User: The target is a bacterial polymerase nucleotidyl transferase domain-containing protein.

Target sequence: MAKARQEIKRIIKRYAIELEKLGIITKKIMIYGSYAKGHPREGSDIDLLVISEDFKGRNLRERLEILGLAAGRVFEPIEARGYTEEEIIDKERGSFLDEIVTNGIAVSL

Starting nanobody, numbered sequentially: QLQLVESGGGLVQAGGSMRLSCAASRNIVGYSMGWHRQAPGKQRELVAKILYDTPEYADSVKGRFTISRDNTKNTVYLQMNSLKVEDTAVYYCAALPLLTTKFYWGQGTQVTVSS

Predicted complex (target, then binder):
Amino acid sequence: MAKARQEIKRIIKRYAIELEKLGIITKKIMIYGSYAKGHPREGSDIDLLVISEDFKGRNLRERLEILGLAAGRVFEPIEARGYTEEEIIDKERGSFLDEIVTNGIAVSL
Amino acid sequence: QLQLVESGGGLVQAGGSMRLSCAASRNIVGYSMGWHRQAPGKQRELVAKILYDTPEYADSVKGRFTISRDNTKNTVYLQMNSLKVEDTAVYYCAALPLLTTKFYWGQGTQVTVSS
């Protein structure tokens, strides 16, 4: 049985707290992938798009390191990507990022 | 790719003890390691994790379960004491290498606690 929406929100709130301890204050978090599409399996990744201005000036590797350390502290199968709001606004139509923004589920923090 | 193999599961009477082991195919220094479990009809839940030498437990198992790691054997253990029928589940070893987002699961080992 996959995790209920309420449990996913609780996990994401814990993740946001761990990110804040590492210097990333989240502006918005979106769920995508199987949990957003409504057919997750048990053990499915929790696919997240993390939007924060604190990613500015950090390259992809630096972002993945911070996102991964926070995931390790939470110890849930979080697979996250981090972007600034400017990068979200400048997204290319039809891109992977465009699909997430269009079809993903925003999480209230 | 990291492989995780659980062992030590089986049938045990309520009030009894059981030790689960998880052997990793690679060096686990720097990994977050732990255990999740899934009872029939329920979602998979965190049981215990250990980051470096700092363990953390779900409230339902505190005081009864102990997680430990032996980095020289690339192995993580879950000692389960004072077992209850509600501890019946498939127990999954899990690992997250630090500085990545790749979460690894074992195949699971069944623990059945009978009254």

Expert: All structures and binding effects here are computed by a model, not measured.

User: What does Phe103Ile do in the binder's CDR3?

Expert: Phe103 rests against the target's Phe75, Glu76 and Pro77. With isoleucine, predicted binding is much weaker. No reliable pose emerges, but a shorter side chain that branches near the backbone may fit this target loop poorly.

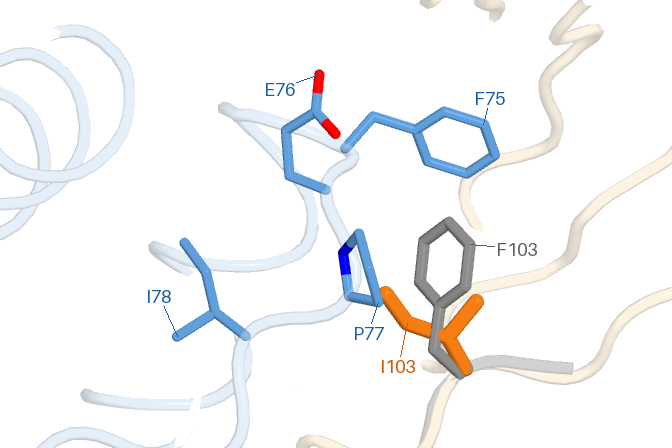
Phe103Ile overlaid on the earlier pose, with the old side chain gray, the new one orange and target residues Phe75 to Ile78 blue. Only one of the repeated predictions is pictured each time, with dashes for its possible hydrogen bonds; some don't hold up in repeat predictions, and the text doesn't count them.

User: What about Met33Leu with Ala94Gln?

Expert: Met33 in CDR1 grazes the target's Phe75, and Ala94 in CDR3 sits against it. The pair makes predicted binding far weaker, and the binder's placement is uncertain. Glutamine may crowd the ring, though either swap could be responsible.

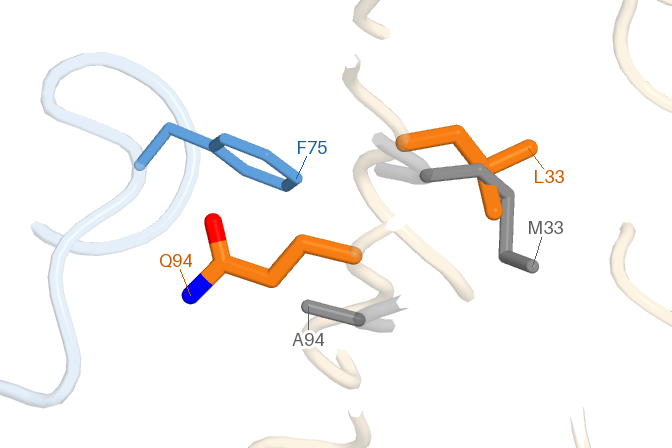
Ala94Gln and Met33Leu with target Phe75.

User: And Leu96Met?

Expert: Leu96 in CDR3 touches the target's Ala71. Predicted binding is weaker, so the starting design stays. There is no dependable structure to explain the loss.

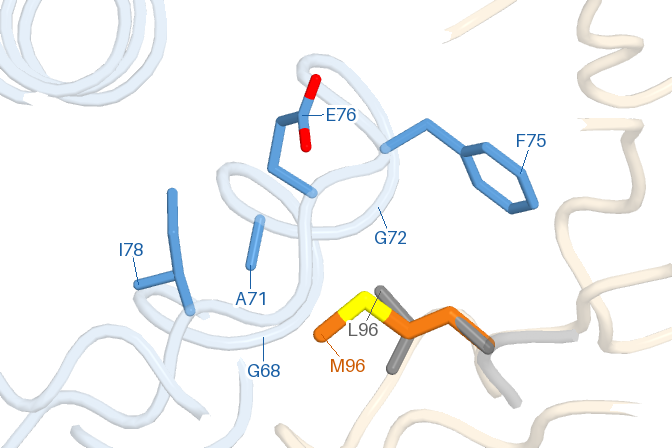
Leu96Met with target residues including Ala71, Gly72 and Phe75.

User: How do Leu51Glu and Phe103Val fare together?

Expert: Leu51 in CDR2 brushes the target's Arg73, while Phe103 covers its Phe75 to Pro77 stretch. This variant has much weaker predicted binding and no settled pose. Valine may share isoleucine's shape problem, but its effect cannot be separated from the glutamate's.

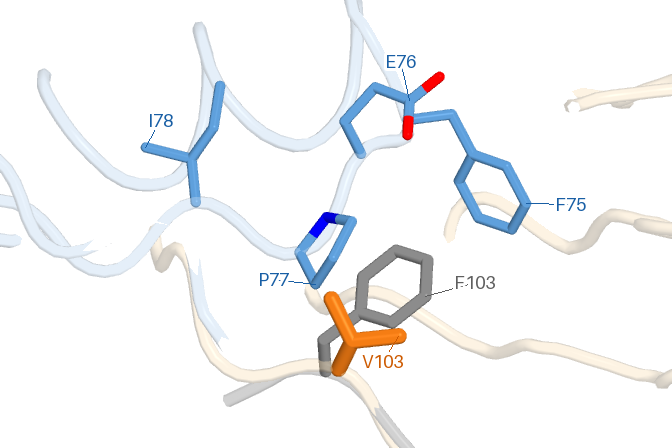
Phe103Val overlaid on the earlier pose, with target Phe75 to Ile78.

User: What about Phe103Thr alone?

Expert: It replaces the same ring lying on target Phe75, Glu76 and Pro77. Again predicted binding is far weaker, and the contacts are uncertain. Threonine is short, branched and polar, so it probably covers little of that loop.

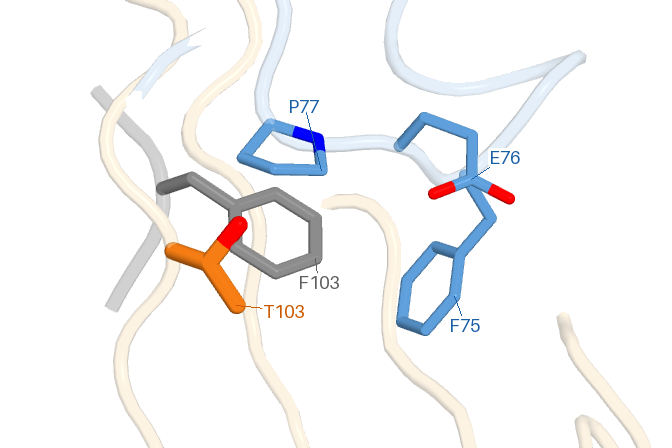
Phe103Thr with target Phe75, Glu76 and Pro77.

User: And Phe103Met?

Expert: The ring on target Phe75, Glu76 and Pro77 gives way to a flexible chain. Predicted binding is much stronger, making this the best design so far.

Met103 keeps all three contacts while the pose shifts. The binder's Lys49 gains a hydrogen bond to the target's Val74 backbone, Leu51 settles against target Arg73, and Leu96 reaches target Phe75. In the framework, His36 loses its hydrogen bond to the target's Phe75 backbone, and Gln38 leaves target Glu42. A long, unbranched, nonpolar chain probably preserves the packing while letting the binder reseat.

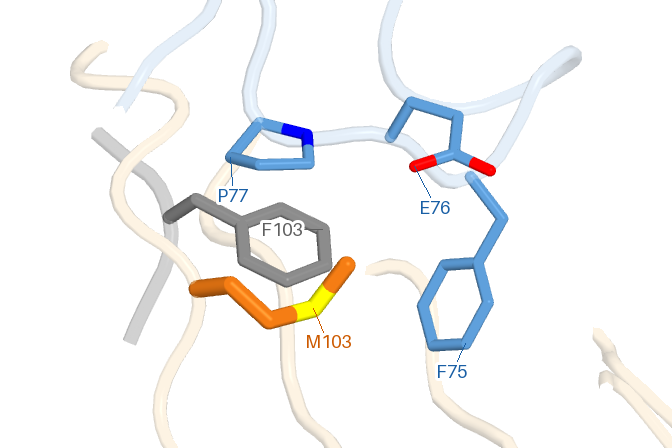
Phe103Met with target Phe75, Glu76 and Pro77.

User: With Met103 kept, what do Lys49Glu and Thr101Phe do?

Expert: Lys49 in CDR2 hydrogen-bonds to the target backbone at Arg73 and Val74, touches its Phe75 and lies near its like-charged Arg14. Thr101 in CDR3 meets target Ala71 and bonds to the backbone of target Ile78. Predicted binding becomes far weaker, with no trustworthy pose. Losing those backbone bonds may outweigh any relief of charge repulsion.

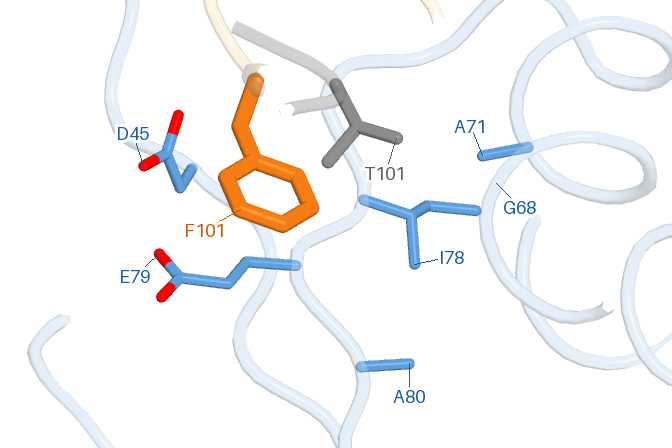
Thr101Phe with target residues including Ala71 and Ile78.

User: How about Leu98Val with Thr101Ser?

Expert: Leu98 in CDR3 lies on the target helix at Gly68 and Leu69, and Thr101 holds target Ala71 and Ile78. The result is much weaker predicted binding. Val98 keeps only Leu69, while Ser101 instead hydrogen-bonds to target Asp45 and touches target Glu79. Each swap removes a carbon, which plausibly loosens the grip on the helix.

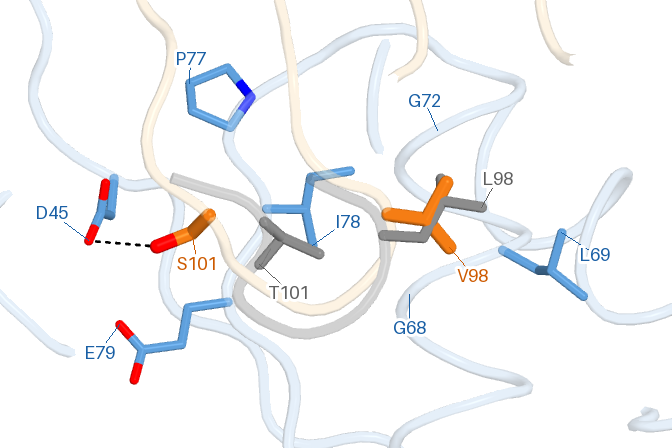
Thr101Ser and Leu98Val with target residues including Asp45, Leu69 and Glu79.

User: What does Ser32Val do?

Expert: Ser32 in CDR1 touches target Gly72 and Phe75 and hydrogen-bonds to that glycine's backbone. Valine leaves predicted binding far weaker, and the binder cannot be placed reliably. Losing the hydroxyl or adding a branch may be costly in this setting.

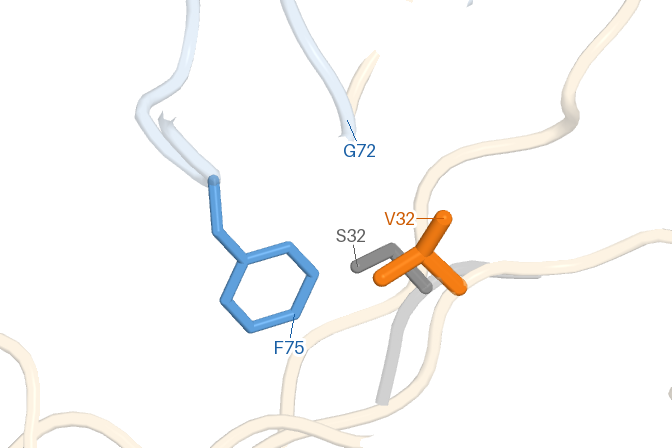
Ser32Val with target Gly72 and Phe75.

User: And Ser32Thr?

Expert: This keeps a hydroxyl where serine bonds to target Gly72, and adds a methyl. Predicted binding is much weaker here too, without a clear pose. A hydroxyl alone seems insufficient, and the loops as they stand may lack room for a branch.

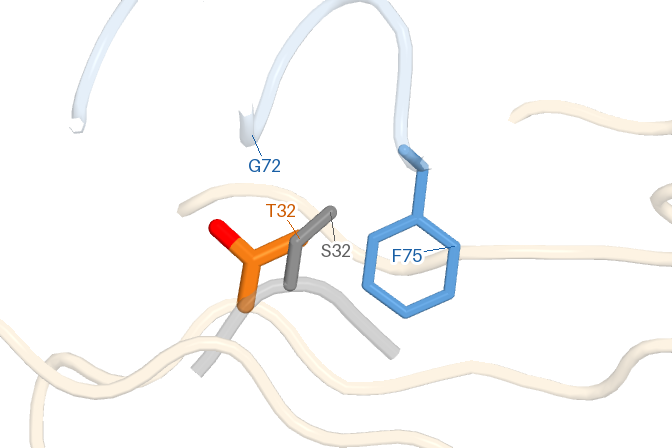
Ser32Thr with target Gly72 and Phe75.

User: What about Leu51Tyr?

Expert: Leu51 now leans on the target's Arg73. Tyrosine gives far weaker predicted binding. The ring may be too bulky, though no reliable structure shows this.

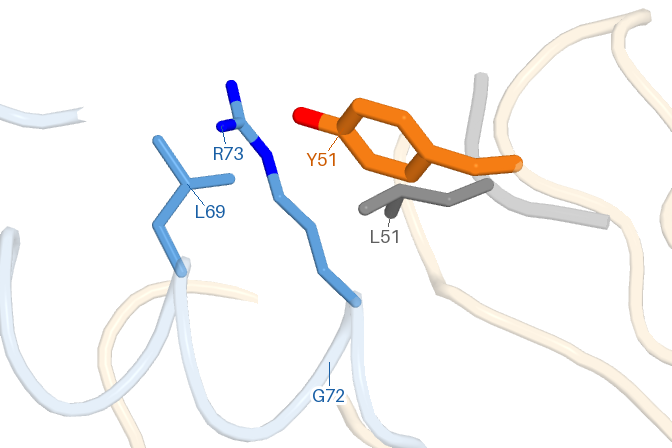
Leu51Tyr with target Leu69, Gly72 and Arg73.

User: What happens with Ser32Val and Pro97His together?

Expert: Ser32 contacts target Gly72 and Phe75, while Pro97 in CDR3 has no lasting contact with the target. Predicted binding is stronger, and this becomes the best design so far.

Val32 touches both residues without serine's hydrogen bond, and His97 still makes no consistent contact. The binder's Leu99 gains packing against target Leu64, and Thr101 against target Ile78, while Lys49 loses its bond to target Val74. Since valine alone fares badly, replacing proline may let CDR3 adjust to accommodate it. No variant shows what Pro97His does by itself.

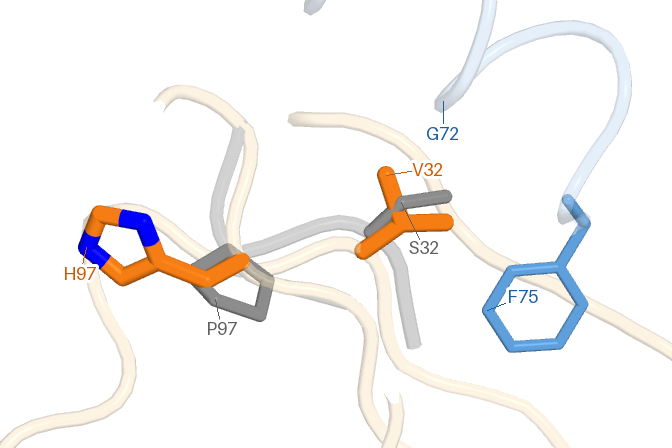
Ser32Val and Pro97His with target Gly72 and Phe75.

User: Carrying those forward, what does Met103Asn do?

Expert: Met103 spans target Phe75, Glu76 and Pro77. With asparagine, predicted binding is much weaker. Asn103 reaches only Pro77, which the binder's Leu96 now also touches, and Thr101 leaves target Ala71. Asparagine is probably too short and polar to replace methionine.

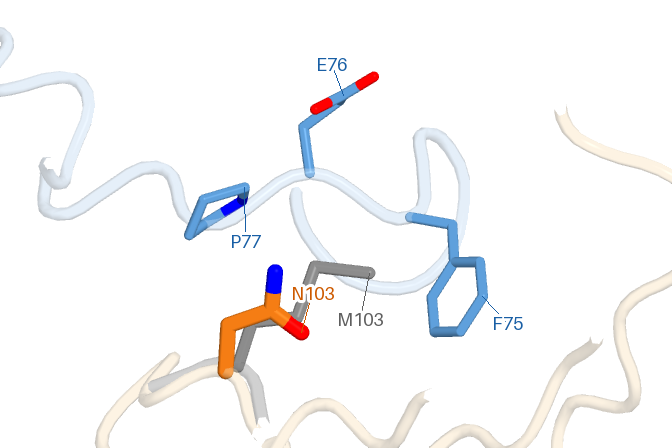
Met103Asn with target Phe75, Glu76 and Pro77.

User: And Lys49Gln?

Expert: Lys49 bonds to the target's Arg73 backbone and lies against its Phe75. Predicted binding turns far weaker. In a shifted pose, Gln49 bonds to the target's Leu69 backbone and touches its Gly72 and Arg73. The binder's Val32 and Leu46 lose target Phe75, although Trp105 gains it. Lysine's reach and charged tip may keep the binder aligned around that ring.

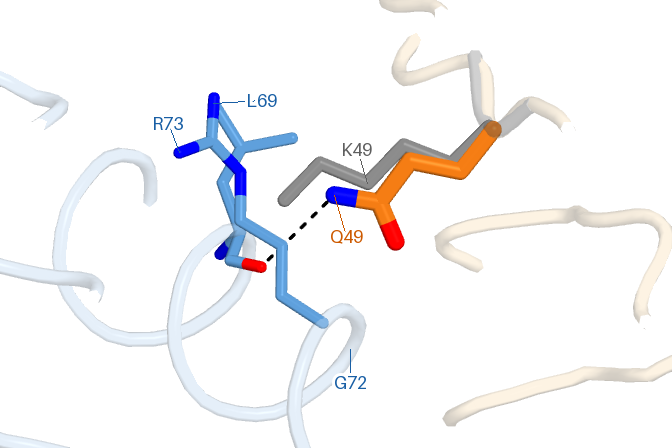
Lys49Gln with target Leu69, Gly72 and Arg73, the old binder overlaid on the new pose.

User: What about Tyr52Thr with Leu98Phe?

Expert: Tyr52 in CDR2 skims target Leu69, and Leu98 sits against it. Together the swaps make predicted binding much weaker. Thr52 has no stable contact, and Phe98 only grazes target Gly68 and Leu69. The binder's Leu51 and Leu99 also lose target Leu69 and Leu64, respectively, suggesting that the pair disrupts nonpolar packing along the helix.

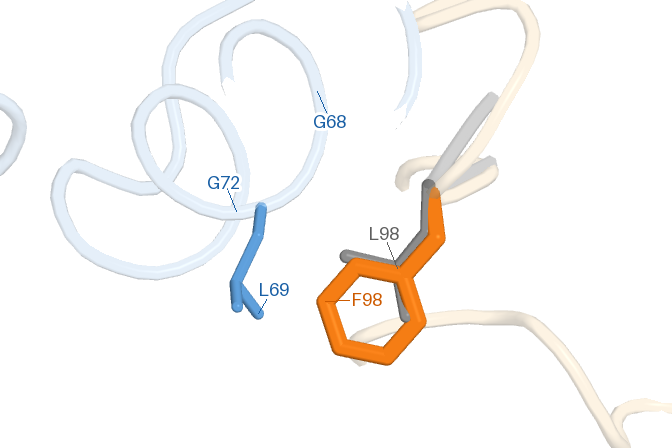
Leu98Phe with target Gly68, Leu69 and Gly72.

User: How do Gly34Phe and Leu99Ile fare?

Expert: Gly34 in CDR1 lightly touches target Phe75, and Leu99 rests on target Leu64. Predicted binding is far weaker, with the pose unresolved. A ring in place of glycine could fill the space Phe75 needs, but isoleucine may contribute too.

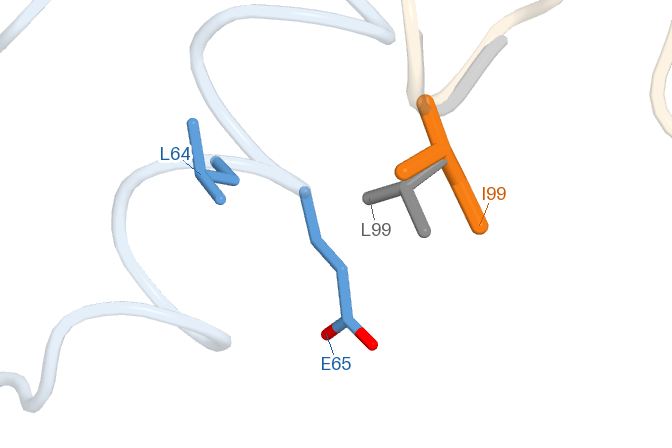
Leu99Ile overlaid on the earlier pose, with target Leu64 and Glu65.

User: And Leu51Asn?

Expert: In the best design so far, Leu51 contacts target Leu69. The swap yields much weaker predicted binding. Asn51 makes no persistent contact, and the binder's Leu98, Leu99 and Thr101 lose packing against target Leu69, Leu64 and Ile78, respectively. Leucine's size and nonpolar character may help seat CDR3 as well.

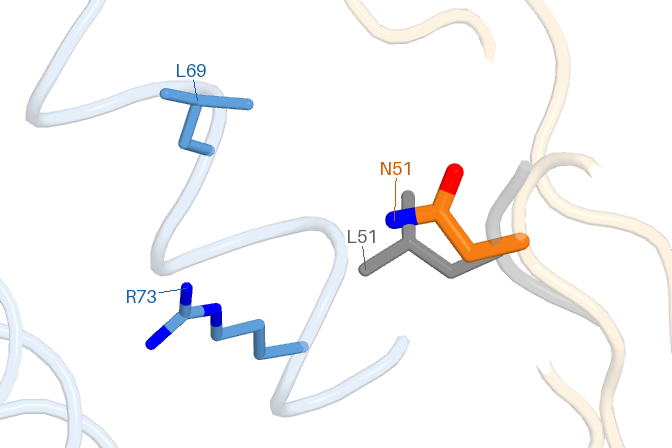
Leu51Asn with target Leu69 and Arg73.

User: What do Thr101Ala and Met103Arg do?

Expert: Thr101 touches target Ala71 and Ile78, bonding to the latter's backbone, and Met103 covers target Phe75 to Pro77. Predicted binding is far weaker. Ala101 touches only Pro77. Arg103 forms a salt bridge with target Glu76, bonds to the Phe75 backbone and keeps Pro77, but sits near the target's positive Lys3. The new polar contacts apparently cannot offset that repulsion and the lost packing and threonine bond.

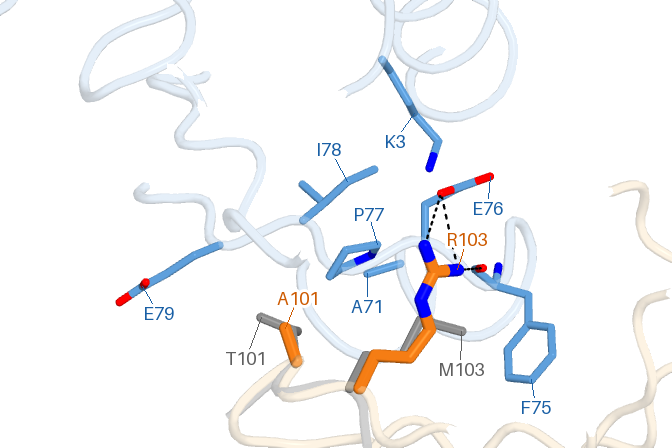
Met103Arg and Thr101Ala with target residues including Lys3, Glu76 and Pro77.

User: Which design is best overall?

Expert: The one carrying Ser32Val, Pro97His and Phe103Met. Its predicted binding is much stronger than the starting design's, and its interface is modelled with confidence.

Final sequence: QLQLVESGGGLVQAGGSMRLSCAASRNIVGYVMGWHRQAPGKQRELVAKILYDTPEYADSVKGRFTISRDNTKNTVYLQMNSLKVEDTAVYYCAALHLLTTKMYWGQGTQVTVSS

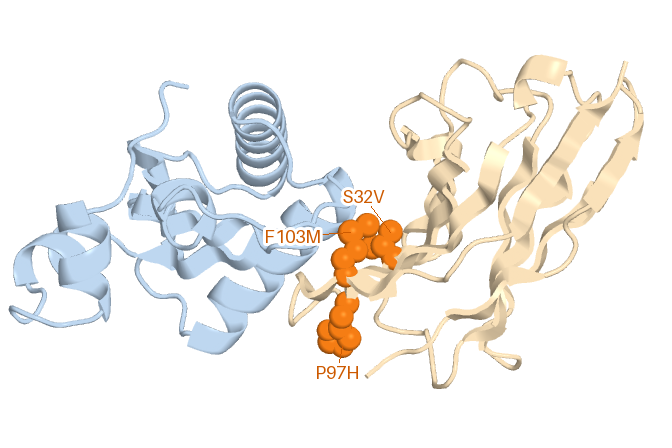
The final complex, with the target pale blue, the binder pale orange and the changed side chains as orange spheres.

User: What does this target want from a binder?

Expert: The predictions favor a close-fitting pocket around the target's Phe75, built from the binder's Val32, His36, Leu46, Lys49, Ala94, Leu96 and Met103. Position 103 does best with a long, flexible, nonpolar side chain. Binder leucines 51, 98 and 99 cover the target helix at Leu69 and Leu64, while Lys49 and Thr101 supply hydrogen bonds to the target backbone at Arg73 and Ile78. Valine at binder position 32 is favored only alongside His97.

The predictions argue against short or polar side chains at binder position 103, replacing Lys49, and putting a ring or polar group at 51. Less certainly, since the evidence comes from paired swaps, they disfavor trimming 98 and 101 or adding bulk at 34 and 94.